# Mutating a minibinder against a DUF4433 domain-containing protein

The binder covers a largely helical surface of its target, a DUF4433 domain-containing protein from a marine sediment metagenome. That surface combines a cluster of aromatic side chains, several charged residues, and a small nonpolar patch running into a loop. Nothing here is measured: all structures and effects are predicted.

Target sequence: MKLANLFENENKYLYHVTFTKNVPRIKEKGLLQFEPSNWIRGEGGKRYNEDAGIFAFEHPEDAFRWAFKMQWDMDDKDISIVRLNMGEHWEDDPAEDPIARAGSQGRWLRSRRNRKAEEILDSFRFDDFGSPKDLGIDQEEWIDQIVKTLRS

Starting binder, 92 residues: MLTVERREENGTTIYTKRIRGVELKVYLGEDEVRLSAEDDGKTVEFLVKNVDEDDLFSAFKKIEKKAEFASERLRRSFKNLMDNVMFNVKFR

Here is the predicted structure of the unmutated complex.
């Protein structure tokens, strides 16, 4: 398909993990550089004030696993994954922890620019994905379904 | 790029991660979890006798708080390993 080469990056999504309470403002105003929720990364969101920026994952499984870590570590357990169009001016996360990156499926990215509301496509609550036990499937199948949903 | 090795032995799942001479292991048994970290001949080990995720989480937080790690890098490595274990326990 000749058009496939033209669209290789057009269908590429990025996934930002945040508290569900932030989602309405994100949909209204986009992702803003100096919002504290944009700083959560690393070992369950405890790396305060190291680098400013907007963080996103290239692969939805990485975002999903991050949402788990965030839910596990944070007082507010209501976590969402925000899906965006990948625009320009994303860079590899320079404060990448190689230990935390072990087993990652894609790149971890940072934007030094605000992301406009038009780049925000939708959001998914972490808890809405249920569990393998409740769905009667194994973990691998469950993760495959999550990835399919987040890419749909 | 560092990976976590997974091995099954007599009903125990063993996760091993090696980072610059530090070896981290998690042994998942039926009723217990054993955690170990070894660096330059020094070993820290903890035994947790409960698979309830709230108790396991509490035990991991106590280990992270009480353990004398040789570096902040080792502490973060241990935390990352614990987070992966908790994911697999919760969503098994």
């Amino acid at each position: 398909m000749k058009l496939a080469n033209l669209f290789e990056n057009e269908n590429k999504y990025l996934y930002h993990v945040t508290f569900t309470k932030n989602v309405p403002r994100i949909k209204e105003k986009g992702l803003l550089q100096f919002e504290p929720s944009n700083w959560i990364r690393g070992e369950g969101g405890k790396r305060y004030n190291e680098d400013a920026g907007i963080f996103a994952f290239e692969h939805p499984e990485d975002a999903f696993r991050w949402a788990f870590k965030m839910q596990w570590d944070m007082d507010d357990k209501d976590i969402s994954i925000v899906r965006l169009n990948m625009g320009e001016h994303w860079e590899d996360d320079p404060a990448e922890d190689p230990i935390a990156r072990a087993g990652s499926q894609g790149r971890w990215l940072r934007s030094r620019r605000n992301r406009k509301a038009e780049e925000i496509l939708d959001s998914f609550r972490f808890d809405d994905f249920g569990s393998p036990k409740d769905l009667g499937i194994d973990q691998e199948e469950w993760i495959d379904q999550i990835v399919k949903t987040l890419r749909s | 790029m560092l990976t976590v090795e997974r091995r099954e032995e007599n009903g125990t799942t063993i996760y091993t991660k090696r980072i610059r001479g530090v070896e981290l292991k998690v042994y998942l048994g039926e009723d217990e979890v054993r955690l170990s970290a070894e660096d330059d001949g020094k070993t820290v080990e903890f035994l947790v006798k409960n698979v309830d995720e709230d108790d396991l989480f509490s035990a991991f937080k106590k280990i992270e708080k009480k353990a004398e790690f040789a570096s902040e890098r080792l502490r973060r490595s241990f935390k990352n390993l614990m987070d992966n274990v908790m994911f697999n326990v919760k969503f098994r």

Most starting contacts come from the binder's second helix. Mutations always refer to the binder, and each variant is compared with the template, the best design so far.

## R92E

If R92E goes into the binder, is the complex more or less stable?

Prediction: More stable. The terminal arginine grazes target P132, K133 and Q139; glutamate still grazes the last two. A negative charge plausibly suits the neighboring lysine better. Binder N80 also gains hydrogen bonds to the backbone of target I99 and A100. This variant becomes the template.

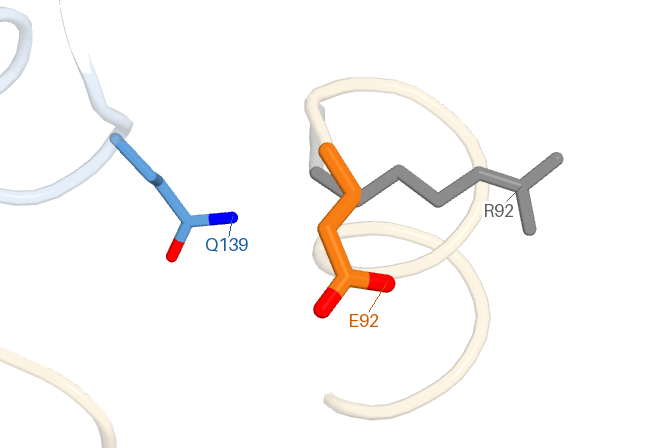
R92E near target Q139, with the old side chain gray, the new one orange and target residues blue. Each close-up shows one of several predicted models, with close polar atoms joined by dashes; the discussion ignores those that don't recur across predictions.

## K17R/I19V/R75Q/K79Y

Is the K17R/I19V/R75Q/K79Y variant going to bind the target worse?

Prediction: Yes, worse. On the second helix, Q75 and Y79 give up salt bridges to target E43 and D73. On the second strand, R17 loses the hydrogen bond to target A102's backbone, and the shorter V19 only brushes target I99. Any of these losses could contribute. The template stays.

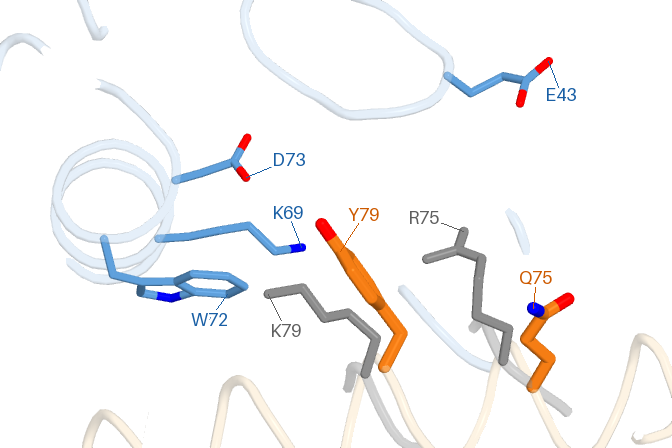
K79Y and R75Q with target E43, K69, W72 and D73.

## L2Y/F57L/R76L/F87L

How does L2Y/F57L/R76L/F87L change affinity for the target?

Prediction: Probably lowers it sharply, leaving no reliable binding pose. In the template, binder F87 nestles among target F64, R65, F68, Q139, W142 and I143, a pocket leucine may fill poorly. The variant also removes binder F57's ring from target W72 and binder R76's salt bridge to target D97, so the blame cannot be assigned. It is discarded.

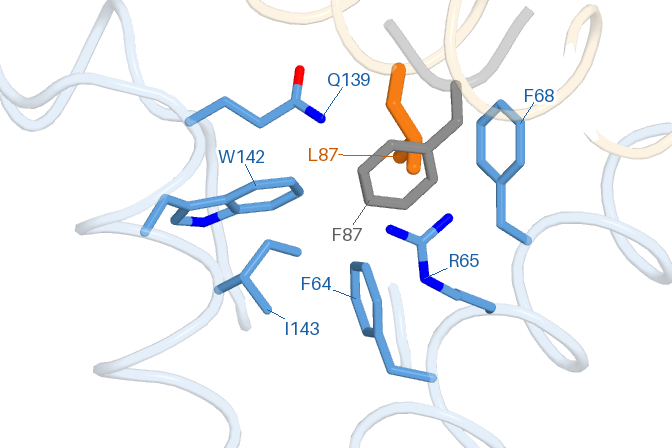
F87L with target F64, R65, F68, Q139, W142 and I143.

## L2Y/F57W/R75Q/F87K

Is L2Y/F57W/R75Q/F87K likely to make the binder stickier toward the target?

Prediction: No, likely far less sticky, with no dependable pose. Lysine at 87 would bury a charge among aromatic rings and beside target R65. That seems costly, though enlarging binder F57 or losing the salt bridge to target E43 may also matter. The template stays.

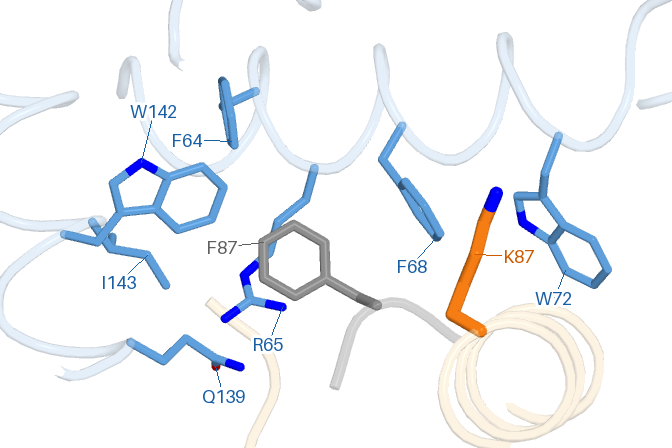
F87K overlaid on the template's pose, with target F64, R65, F68, W72, Q139, W142 and I143.

## K17E/F60V/R73Q/N80L

Does the K17E/F60V/R73Q/N80L variant lose or gain affinity relative to the template?

Prediction: It loses affinity. Binder L80 rests against target I99 and A100 but cannot hydrogen-bond to their backbone as asparagine does. Binder E17 loses the bond to target A102, and binder Q73 loosens its contact with target I99. New packing of binder V60 on target W72 apparently does not compensate. The variant is dropped.

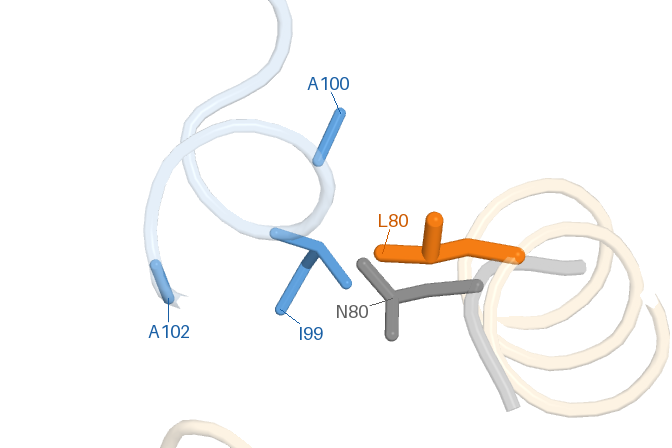
N80L with target I99, A100 and A102.

## R20E/N84D

Would you expect R20E/N84D to help this binder engage the target?

Prediction: Yes, it should help. Loop position 20 lies against target P98 before and after, and position 84, on the second helix, still only skims target R65. Aspartate may complement that arginine, but the contacts show no clear cause. Both mutations enter the template.

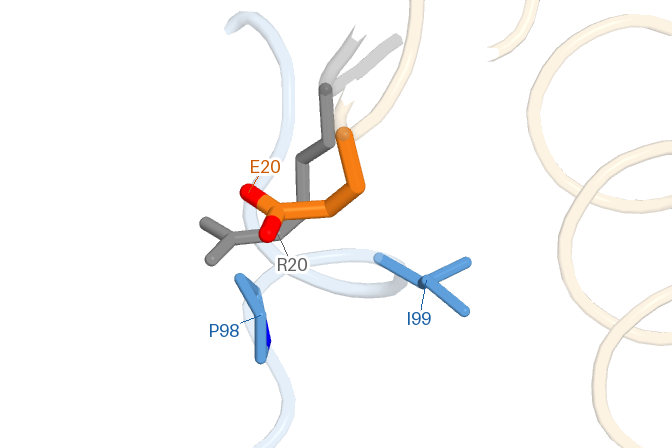
R20E with target P98 and I99.

## T3R/L35I/F69K/K79R

If T3R/L35I/F69K/K79R goes into the binder, is the complex more or less stable?

Prediction: More stable. Binder R79 keeps the salt bridge to target D73 and adds packing on target W72, despite the nearby positive charge of target K69. Binder D84 now pairs with target R65. The other three new residues make no lasting target contact, and no single mutation can take the credit. All four are carried forward.

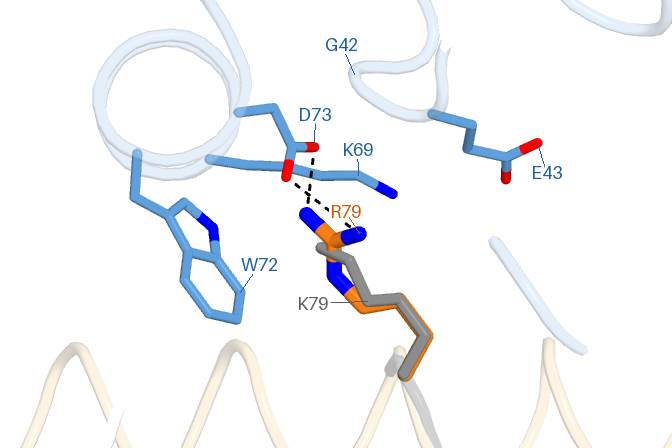
K79R with target G42, E43, K69, W72 and D73.

## M1F/F57P/N80E/F87M

Is the M1F/F57P/N80E/F87M variant going to bind the target worse?

Prediction: Yes, much worse. Binder M87 reaches only the R65 and F68 side of the target pocket. Binder E80 trades backbone hydrogen bonds for a salt bridge to target K69. Proline at 57 nearly loses target W72 and may distort the binder's first helix. Binder F1 finds new packing on target E61, R65 and I143, apparently too little to compensate. The template stays.

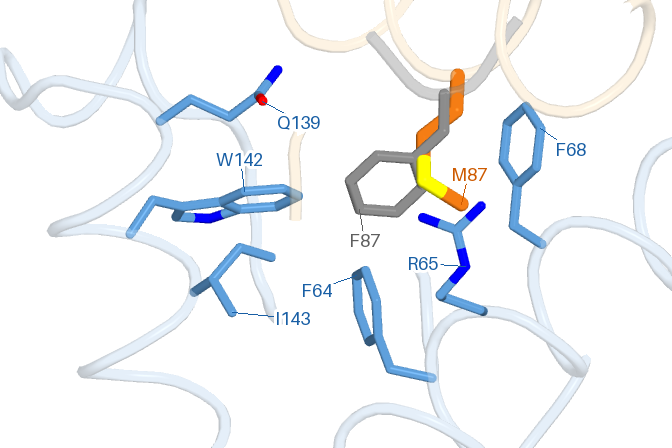
F87M with target F64, R65, F68, Q139, W142 and I143.

## E20D/E72D/R79K/F87W

How does E20D/E72D/R79K/F87W change affinity for the target?

Prediction: Probably lowers it. Binder W87 keeps phenylalanine's pocket contacts and adds a hydrogen bond to target Q139, so it may not be the cause. The shorter aspartates at 20 and 72 lose target P98 and a salt bridge to target R47, respectively, while binder K79 leaves target W72. Binder K17 and N80 also lose bonds to the target backbone. None of these mutations is kept.

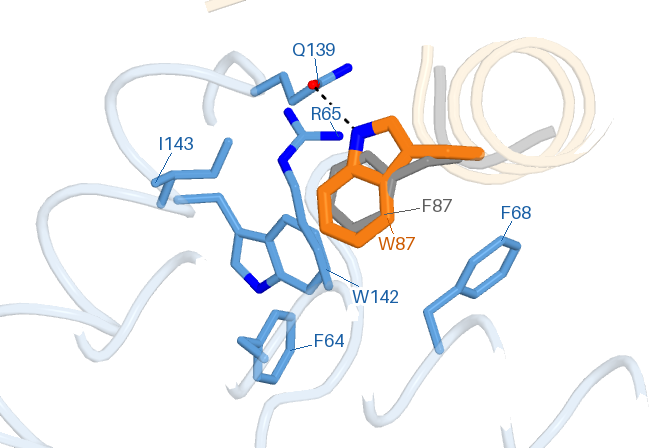
F87W with target F64, R65, F68, Q139, W142 and I143.

## L2F/E92D

Is L2F/E92D likely to make the binder stickier toward the target?

Prediction: No, likely unchanged. Neither residue at position 2 contacts the target steadily, and either acid at 92 merely grazes target Q139. Both positions seem peripheral here. The template stays.

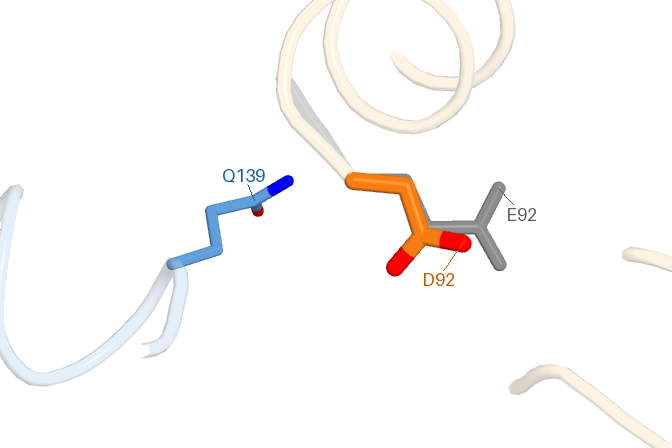
E92D near target Q139.

## K42E/R79I/M82R/K90M

Does the K42E/R79I/M82R/K90M variant lose or gain affinity relative to the template?

Prediction: It gains affinity. Binder I79 gives up the salt bridge to target D73, but R82, about one helical turn along, takes it over. Binder M90 extends its packing from target F68 to W72 as well, as suits an uncharged, flexible side chain. Binder position 42 stays off the interface. The individual contributions are unresolved, and all four mutations join the template.

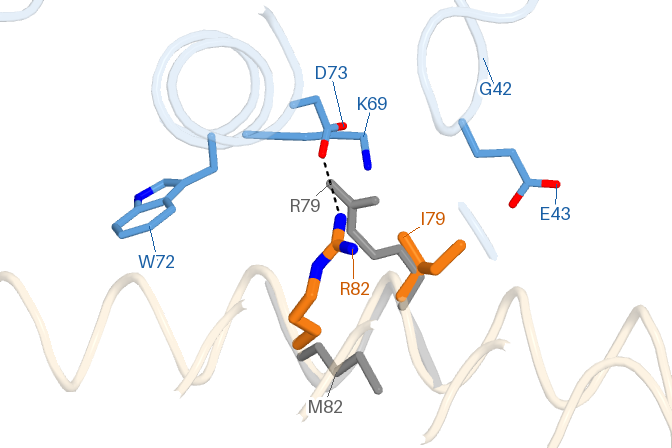
R79I and M82R with target G42, E43, K69, W72 and D73.

## E92D

Would you expect E92D alone to help this binder engage the target?

Prediction: No, engagement seems unaffected. The shorter acid keeps the same charge and the same faint contact with target Q139, suggesting that length matters little here. The template keeps glutamate.

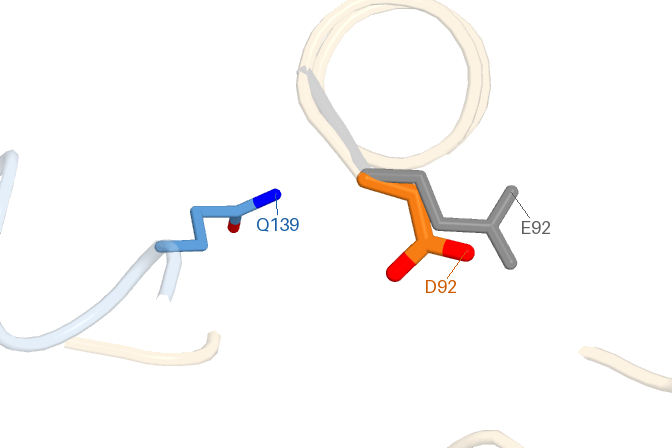
E92D beside target Q139.

## R3K/E20L

If R3K/E20L goes into the binder, is the complex more or less stable?

Prediction: About equally stable. Binder K3 adds a salt bridge to target E61 and a hydrogen bond to target G103's backbone, while remaining near the like charge of target R65. Binder L20 touches target I99 as well as P98. These extra loop contacts bring no evident net gain, and the template stays.

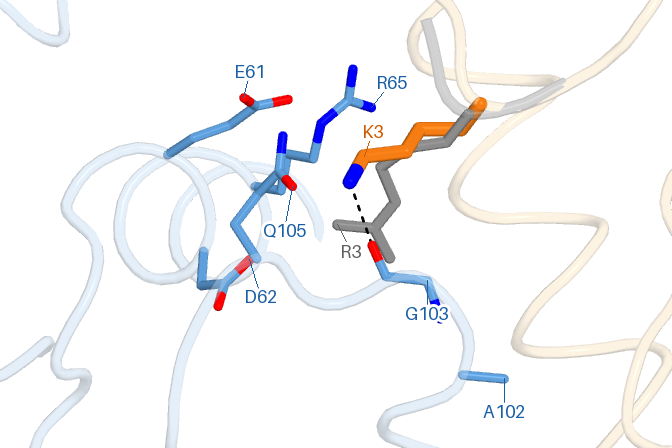
R3K with target E61, D62, R65, A102, G103 and Q105.

## M90Q

Is the M90Q variant going to bind the target worse?

Prediction: No, about equally. Glutamine still lies against target F68 and swaps packing on target W72 for a hydrogen bond to it. The position seems to accept a long, neutral side chain, polar or not. Methionine is retained.

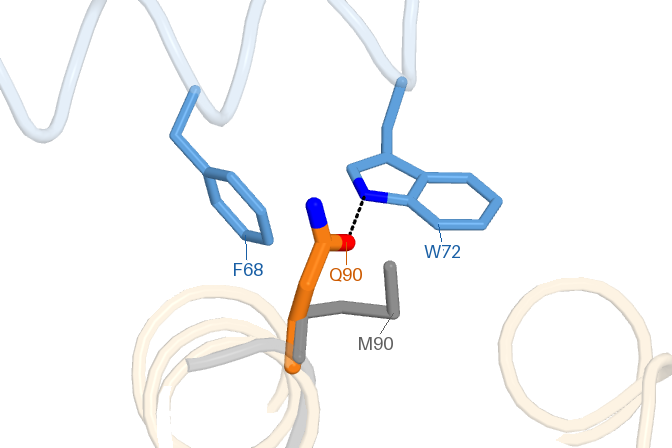
M90Q with target F68 and W72.

## E72A/R76N/D83E/F87Q

How does E72A/R76N/D83E/F87Q change affinity for the target?

Prediction: Probably lowers it greatly, and no credible pose remains. Glutamine at 87 offers a polar amide to a largely nonpolar pocket. Binder N76 cannot keep the salt bridge to target D97, and lengthening binder D83 may disturb its pairing with target K69. These possible costs cannot be separated. The template stays.

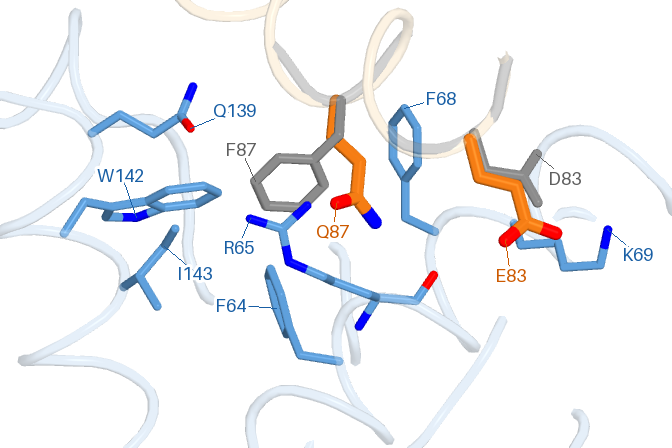
F87Q and D83E overlaid on the template's pose, with target F64, R65, F68, K69, Q139, W142 and I143.

## K17G

Is K17G likely to make the binder stickier toward the target?

Prediction: No, likely far less sticky. Lysine both touches target A102 and hydrogen-bonds to its backbone; glycine does neither. Binder E20 and R73 also lose their packing on target P98 and I99, and binder N80 loses its bond to the latter. This lone mutation suggests that K17 anchors the whole patch, though glycine may also destabilize the binder's strand. Lysine stays.

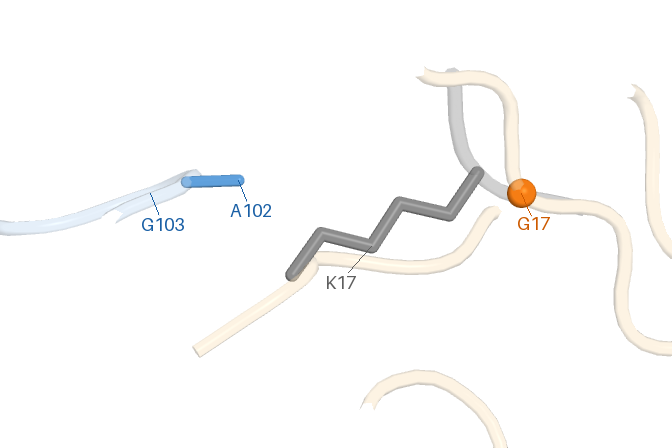
K17G with target A102 and G103.

## L2T/K17A/F87A/F91W

Does the L2T/K17A/F87A/F91W variant lose or gain affinity relative to the template?

Prediction: It loses a great deal, with no trustworthy pose. The alanines remove the lysine that bonds to target A102 and the ring that fills the pocket. Tryptophan may also crowd the site where binder F91 meets target F68, F126, S131, P132 and W142, but its own effect is unknown. The variant is discarded.

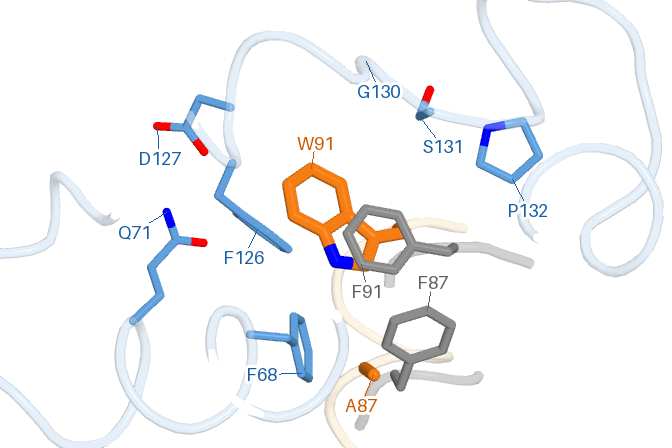
F91W and F87A overlaid on the template's pose, with target F68, Q71, F126, D127, G130, S131 and P132.

## R73K

Would you expect R73K to help this binder engage the target?

Prediction: No, engagement seems unaffected. Both side chains rest on target I99 from the second helix, probably through their hydrocarbon stems, so the choice of charged tip matters little. The template keeps arginine.

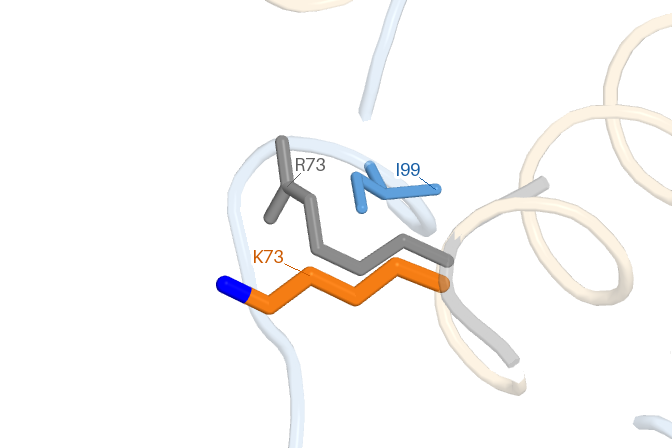
R73K with target I99.

## What this target wants from a binder

The best design is the template reached with K42E/R79I/M82R/K90M. It is predicted to bind far better than the start, with a confidently modelled interface.

Final binder: MLRVERREENGTTIYTKRIEGVELKVYLGEDEVRISAEDDGETVEFLVKNVDEDDLFSAFKKIEKKAEKASERLRRSFINLRDDVMFNVMFE

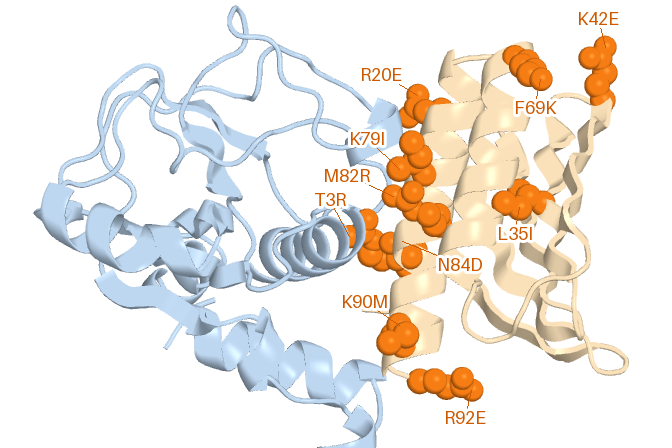
The final complex, with the target pale blue, the binder pale orange and side chains that differ from the start as orange spheres.

The predictions favor phenylalanines at binder positions 87 and 91, set into the aromatic cluster around target F68 and W142. Every variant replacing F87 fares worse, although each carries other mutations too. Binder F57, M86 and M90 cover target W72, and glutamine serves equally well at 90.

At the target patch from P98 to A102, the predictions favor hydrogen-bond donors to the backbone, binder K17 and N80, supported by packing from I19 and from arginine or lysine at 73. K17 has the strongest individual evidence.

Around these sites, the favored design matches charges. Binder R75, R76 and R82 meet target E43, D97 and D73, while binder D83 and D84 meet target K69 and R65. At binder position 92, either acid is preferred to arginine.

The predictions argue against stripping the side chain from 17 and, less directly, against small, polar or charged residues at 87, losing the donor at 80, and removing salt bridges without replacing them.